A histidine on the face of a helix marks this site on an Hpt domain-containing protein from Lawsonibacter. Hpt domains use such a histidine to relay phosphoryl groups in bacterial signalling.

Target sequence: MEQNRWDALQNAGIDLPDALRRMAGNTELLEKFLMRFPEDDNFGILGRALDGADWDTALIAVHTLKGISGNLGMGRLCQCCCRMVEQLRAGDTAGARASYNELAGVYRALCGALKGGV

Starting binder, a 72-residue minibinder: GGEVQAKLVRAVELAMKIMFNYLSPAYKYAQEAKDKLVELRESGASDEEKIEILDEIIEKLEEIIEELEAEQ

A model of the two together, with the target as the first chain:
Amino acid sequence: MEQNRWDALQNAGIDLPDALRRMAGNTELLEKFLMRFPEDDNFGILGRALDGADWDTALIAVHTLKGISGNLGMGRLCQCCCRMVEQLRAGDTAGARASYNELAGVYRALCGALKGGV
Amino acid sequence: GGEVQAKLVRAVELAMKIMFNYLSPAYKYAQEAKDKLVELRESGASDEEKIEILDEIIEKLEEIIEELEAEQ
């Protein structure tokens, strides 16, 4: 990974040293999954599931996104996902829908940073 | 050495592939495997012990991926 791209992604809030550790120190593997992240459909599925009151699907999608974001050093997104997991498990479906706006904003900013660094 | 690192990279790659497969109950196993892989890399275990554990993890992750692909 080029230094200017590394710096840009860290400035966007990605903890690259932690993500690299989780990728067994393999920079190519880290780059592979960072590039895959904007093309993953869990975010789209989450939004549709919340809209359709499919709480079981919403929980699976957001819990998966929590795991992905945690492994890729995306701490703020991971925190947003963790809150929504807790809300859905507690049956706070109105809270989960209200939390979606912040989660979506954080997600889209990360995708923009990942695509814009090419 | 190098064999341990190659198997570790492969196991991480397989676990991440499962996690990106959004509608699989197996994502929990993949996350647990990722945690175990971090612990294994940082452990003082011998290369032979690490390879044995990695082979078990890789085999299980490959079985999960085969089942997911068959369900599609």

All structures and binding effects here are inferred by computation, not observed in experiments.

The histidine is the target's His63, which touches the binder's second helix. The binder's first helix lies along target Met23, Leu29, Phe33 and Ile68, and the loop between its helices reaches toward target Ile45. Each round mutates the binder and compares it with the reference, the best design so far.

Round 1 changes lysine 17 to threonine in the first helix, and predicted affinity stays level. Lysine sits near the like charge of target Lys32, while threonine only grazes target Phe33 and Arg36. That repulsion seems to cost little, and the starting design remains the reference.

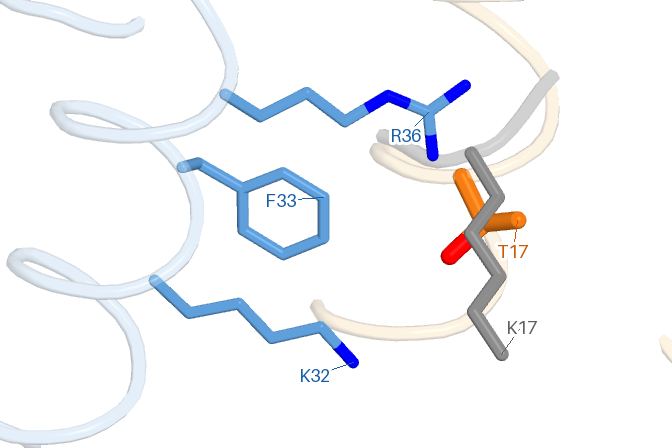
Lysine 17 to threonine near target Lys32, Phe33 and Arg36, with the old side chain gray, the new one orange and the target blue. In every panel, a dashed line is a polar contact in that particular model; some don't hold up in repeat predictions, and the text doesn't count them.

Round 2 changes phenylalanine 20 to aspartate, late in the first helix, with no expected change in affinity. The ring's packing against target Phe33, Arg36, Phe37, Asp40 and Ile68 gives way to a negative charge near Asp40, and binder Tyr22 leaves target Ile45. These contacts do not explain the tolerance. The mutation is not kept.

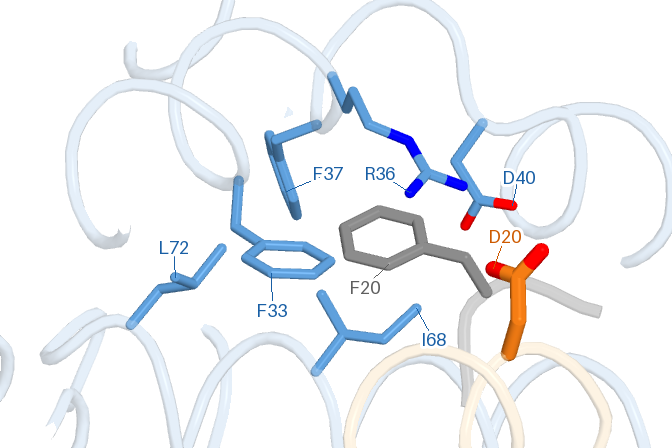
Phenylalanine 20 to aspartate among target Phe33, Arg36, Phe37, Asp40 and Ile68.

Round 3 pairs valine 38 to proline with glutamate 42 to arginine in the second helix, and predicted affinity rises. Valine brushes target Arg21 and glutamate forms a salt bridge with it, whereas neither replacement holds a steady contact. Binder Met19 also leaves target Gly67, and binder Arg41 stops packing on target Ala24. Lost contacts cannot account for the gain, and neither mutation can be credited alone. The pair becomes the reference.

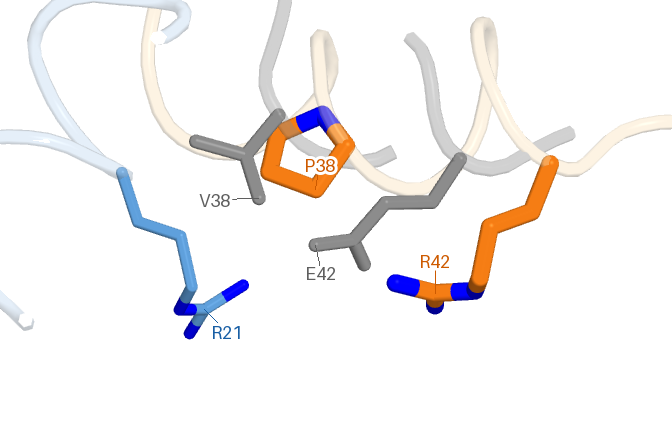
Valine 38 to proline and glutamate 42 to arginine near target Arg21.

In round 4, phenylalanine 20 to tyrosine is expected to reduce affinity sharply. Tyrosine keeps the ring's packing partners and adds hydrogen bonds to the backbone of target Phe33 and, through its own backbone, to target Asn42. Binder Tyr22 gains target Ile60 and Thr64, but binder Tyr27 loses its hydrogen bond to His63. Fitting the extra hydroxyl may shift the binder unfavorably, and the reference stands.

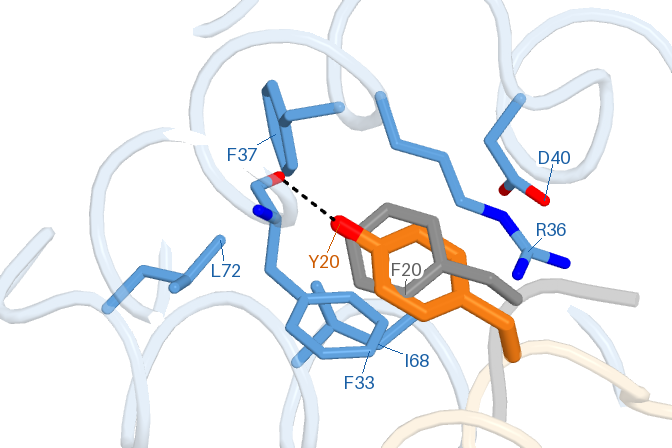
Phenylalanine 20 to tyrosine among target Phe33, Arg36, Phe37, Asp40 and Ile68.

Round 5 combines methionine 16 to glutamine with phenylalanine 20 to leucine, giving what is expected to be a much weaker binder. In the reference, Met16 lies mid-helix against target Met23, Phe33, Asn71 and Leu72, one turn from Phe20. The variant cannot be placed reliably on the target and is dropped. A polar amide in that greasy pocket is a plausible cause, though the pairing prevents assigning blame.

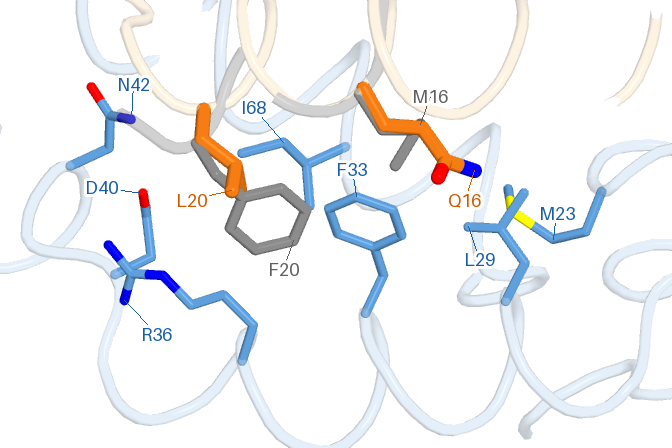
Methionine 16 to glutamine and phenylalanine 20 to leucine, laid onto the earlier pose near target Met23, Phe33 and Ile68.

Round 6 changes methionine 16 to arginine, and predicted affinity falls steeply. Again no dependable binding arrangement emerges. The pocket around target Met23, Phe33 and Leu72 probably cannot house a long, charged side chain, so methionine stays.

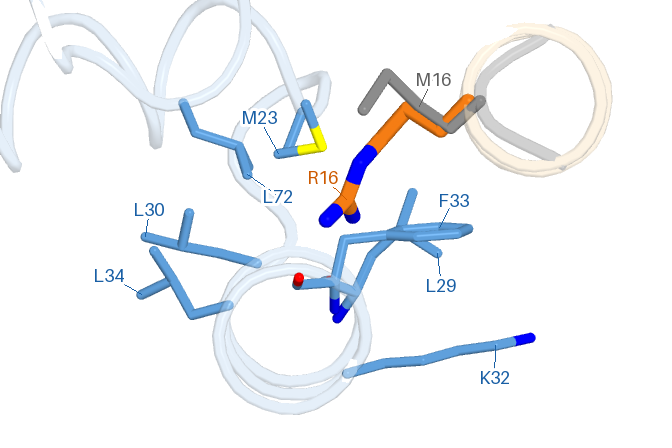
Methionine 16 to arginine, laid onto the earlier pose near target Met23, Phe33 and Leu72.

Round 7 changes leucine 23 to phenylalanine in the loop, which is expected to enhance affinity greatly. Leucine touches target Ile45, Ile60 and Ala61. Phenylalanine keeps all three and reaches Thr57, while binder Met19 regains target Gly67. The broad ring likely covers this mostly nonpolar patch more fully, and it joins the reference.

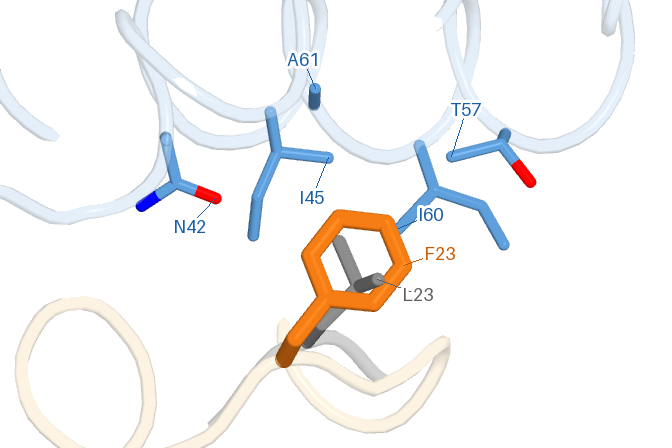
Leucine 23 to phenylalanine beside target Ile45, Thr57, Ile60 and Ala61.

Round 8 makes phenylalanine 23 to valine and tyrosine 27 to histidine, and predicted affinity falls a long way. Valine loses hold of the loop's patch. In the second helix, Tyr27 packs against target Ile60, His63 and Thr64 and hydrogen-bonds to His63, whereas histidine merely skims His63, Thr64 and Gly67. Binder Met19 and Pro25 lose packing too. Both replacements may be too small, and neither is kept.

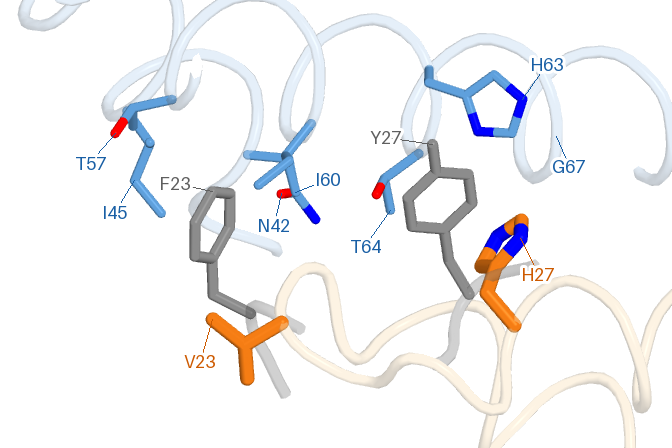
Phenylalanine 23 to valine and tyrosine 27 to histidine near target Ile45, Ile60, His63 and Thr64.

With tyrosine 27 to leucine and arginine 41 to serine, round 9 is expected to yield a far weaker binder. Leucine retains only target Thr64, and serine gives up arginine's light touch on target Arg21, Ala24 and Gly25. Binder Lys17 and Tyr22 gain packing, but Met16 loses target Leu72 and Met19 loses target Gly67 and Ile68. The missing ring is a likely contributor, though its effect is not isolated. The reference holds.

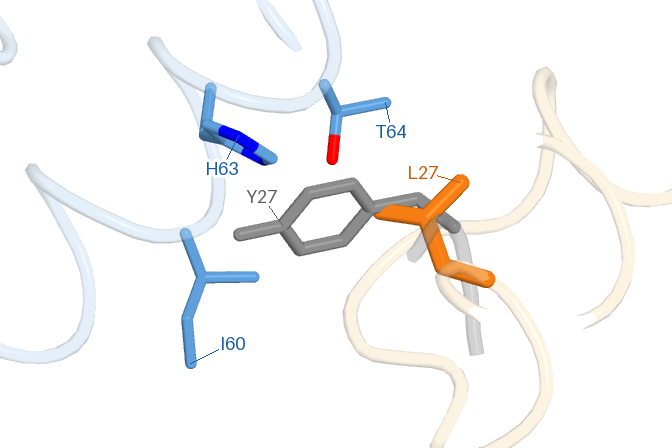
Tyrosine 27 to leucine beside target Ile60, His63 and Thr64.

Round 10 changes valine 12 to isoleucine in the first helix, leaving predicted affinity about the same. Both touch target Met23 and Leu29, and isoleucine adds Ala24, as does binder Arg41. There appears to be room for an extra carbon but little reward, so valine stays.

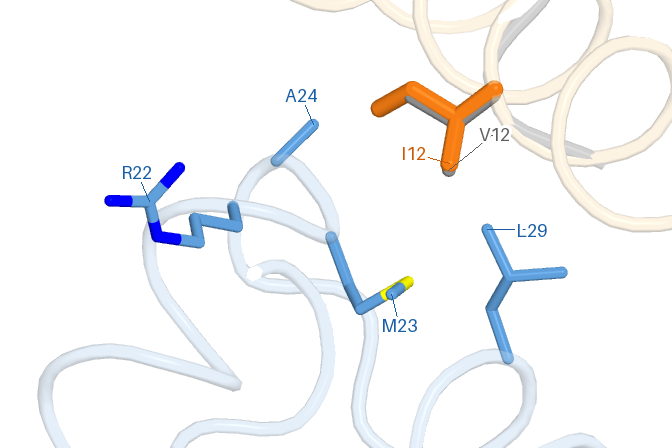
Valine 12 to isoleucine beside target Met23, Ala24 and Leu29.

In round 11, valine 12 to phenylalanine and asparagine 21 to glutamine together are expected to reduce affinity severely. Valine rests on target Met23 and Leu29, and asparagine, at the end of the first helix, hydrogen-bonds to target Arg36. The variant has no trustworthy placement and is set aside. The ring may overfill valine's space, or the longer amide may miss its partner.

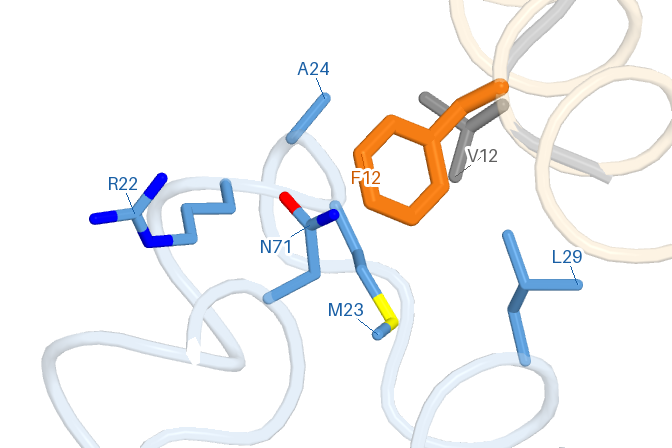
Valine 12 to phenylalanine near target Met23, Ala24 and Leu29.

Round 12 changes lysine 34 to methionine in the second helix, and predicted affinity rises. Lysine hydrogen-bonds to target Asn71 and the backbone of target Arg22, while methionine packs against both residues. Binder Met19 gains target Thr64, and binder Arg41 packs on target Ala24 and bonds to its backbone, although Tyr27 loses its bond to His63. An uncharged chain may be cheaper to bury here. This design becomes the reference.

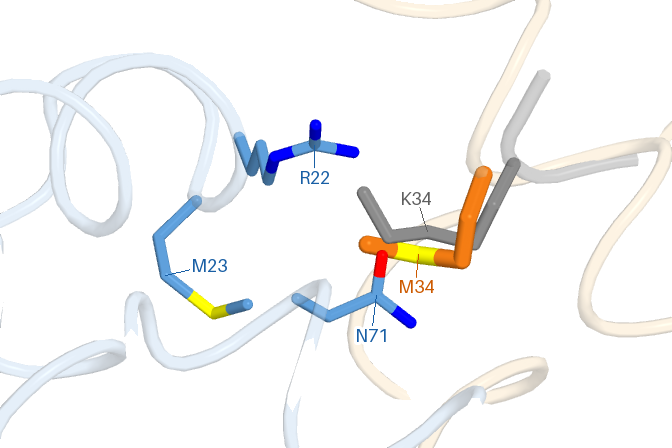
Lysine 34 to methionine beside target Arg22, Met23 and Asn71.

Round 13 changes serine 24 to aspartate in the loop, and the result is expected to be a weaker binder. Serine grazes target Ile60 and Thr64, while aspartate finds no lasting partner. Binder Tyr27 gains hydrogen bonds to the target backbone, but Met19 loses target Thr64, Ile68 and a backbone bond to Asn42. The charge may reposition the loop, and it is not adopted.

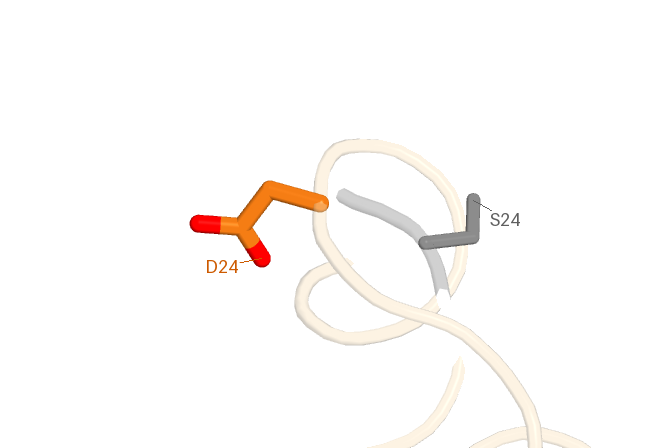
Serine 24 to aspartate, with the old binder laid onto the new pose.

Round 14 changes methionine 16 to glutamate, and predicted affinity falls heavily. Glutamate still touches target Met23 and Phe33 but loses Asn71 and Leu72. Taken with arginine, this suggests the pocket resists charge of either sign. The reference is unchanged.

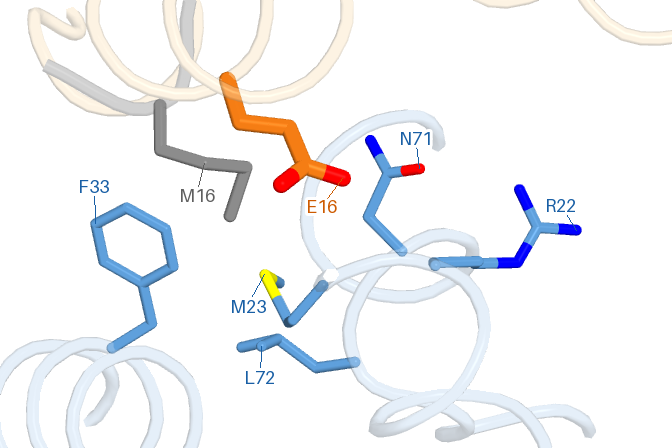
Methionine 16 to glutamate among target Met23, Phe33, Asn71 and Leu72.

Round 15 couples methionine 16 to isoleucine with aspartate 35 to tyrosine, and is expected to reduce affinity substantially. Isoleucine keeps target Met23, Phe33 and Asn71 but misses Leu72. Tyrosine, in the second helix, drops aspartate's faint contact with target Arg22, and binder Met19 loses target Asn42, Thr64 and Ile68. The pocket may need methionine's reach as well as its greasiness, though tyrosine could share responsibility. Neither is carried forward.

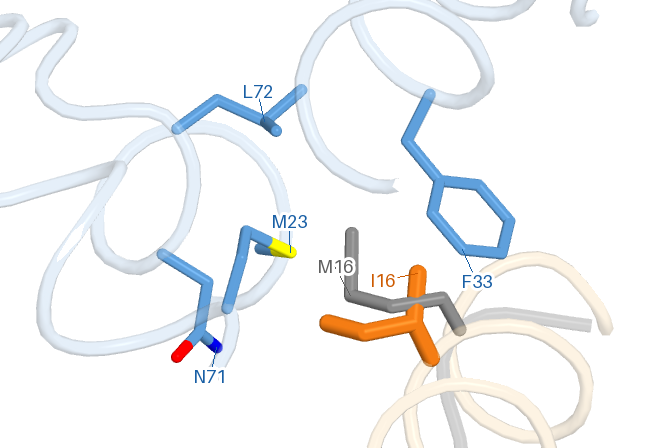
Methionine 16 to isoleucine among target Met23, Phe33, Asn71 and Leu72.

Round 16 changes proline 25 to leucine at the start of the second helix, and predicted affinity falls sharply. Proline packs against target Ile60, but leucine makes no stable contact. Binder Glu13 gains target Phe33, while Met19 loses target Thr64 and both Met19 and Phe20 lose backbone hydrogen bonds. Proline's rigidity probably helps position the loop, and it stays.

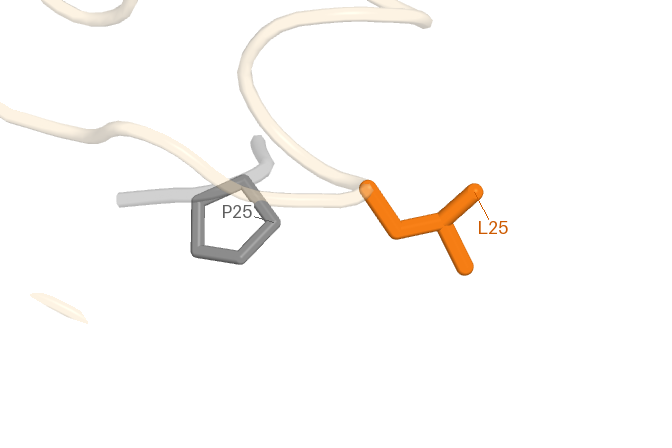
Proline 25 to leucine, with the old binder laid onto the new pose.

Round 17 revisits valine 12 to isoleucine, now alongside Met34, and expected affinity is essentially unchanged. Isoleucine again adds target Ala24. Binder Leu8 also reaches Ala24 and Tyr27 regains its bond to His63, but Met34 leaves target Arg22. These shifts may cancel, and valine is retained.

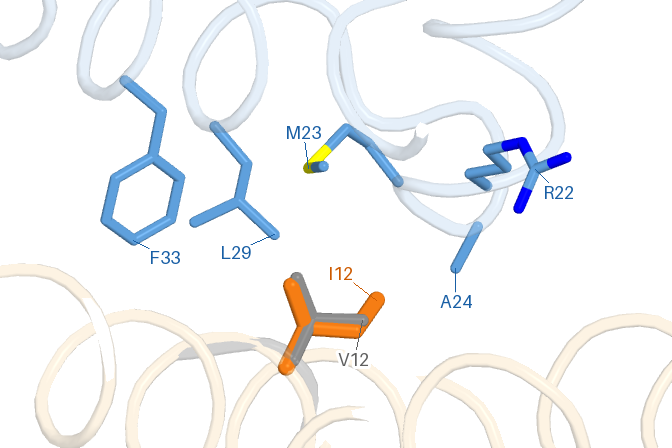
Valine 12 to isoleucine near target Arg22, Met23, Ala24 and Leu29.

Round 18 changes valine 9 to leucine and phenylalanine 23 to methionine, and predicted affinity falls. Leucine, early in the first helix, touches target Asn26 as valine does. Methionine keeps all the ring's partners, and binder Tyr27 bonds to His63 again. The contacts leave the decline unexplained, though a flexible chain may fill the patch less well than a ring. The pair is not kept.

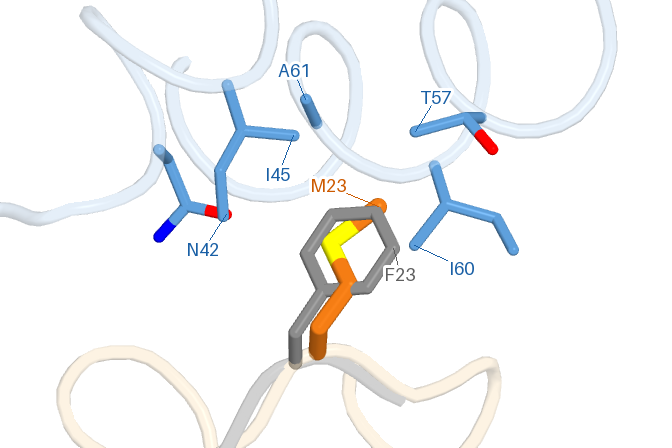
Phenylalanine 23 to methionine beside target Ile45, Thr57, Ile60 and Ala61.

The best design is the reference from round 12, carrying leucine 23 to phenylalanine, lysine 34 to methionine, valine 38 to proline and glutamate 42 to arginine. Its interface is modelled with confidence, and it is expected to be a much stronger binder than the start.

Final sequence: GGEVQAKLVRAVELAMKIMFNYFSPAYKYAQEAMDKLPELRRSGASDEEKIEILDEIIEKLEEIIEELEAEQ

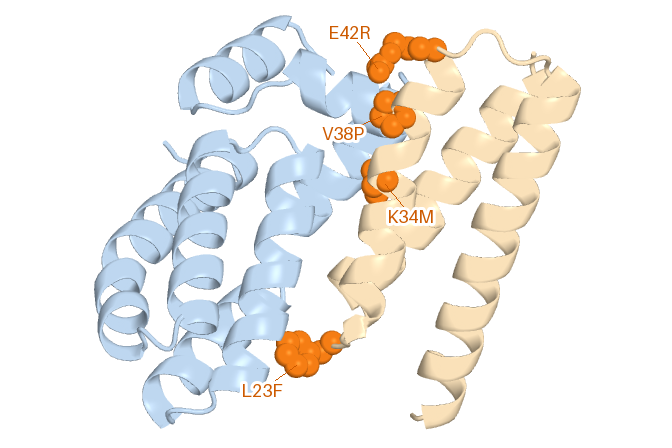
The final complex, with the target pale blue, the binder pale orange and the side chains that differ from the start as orange spheres.

Against this target, the predictions favor well-fitted nonpolar packing over added hydrogen bonds. They favor methionine at binder position 16 for the target's Met23, Phe33 and Leu72 pocket, phenylalanine at 23 for its Ile45 and Ile60 patch, and methionine at 34 beside its Arg22 and Asn71. Binder Pro25 and Tyr27 are worth preserving, the latter apparently more for its ring than for its bond to His63. So is Met19, whose contacts erode in several designs predicted to be weaker.

Binder position 12 accepts valine or isoleucine, and position 20 accepts phenylalanine or, unexpectedly, aspartate. Pro38 and Arg42 are supported only as a pair, and Arg42 ends up near the like charge of target Arg21. The predictions argue against charge at 16, tyrosine at 20, aspartate at 24 and leucine at 25 and, on evidence from paired mutations only, against a bulky ring at 12 or smaller side chains at 23 and 27.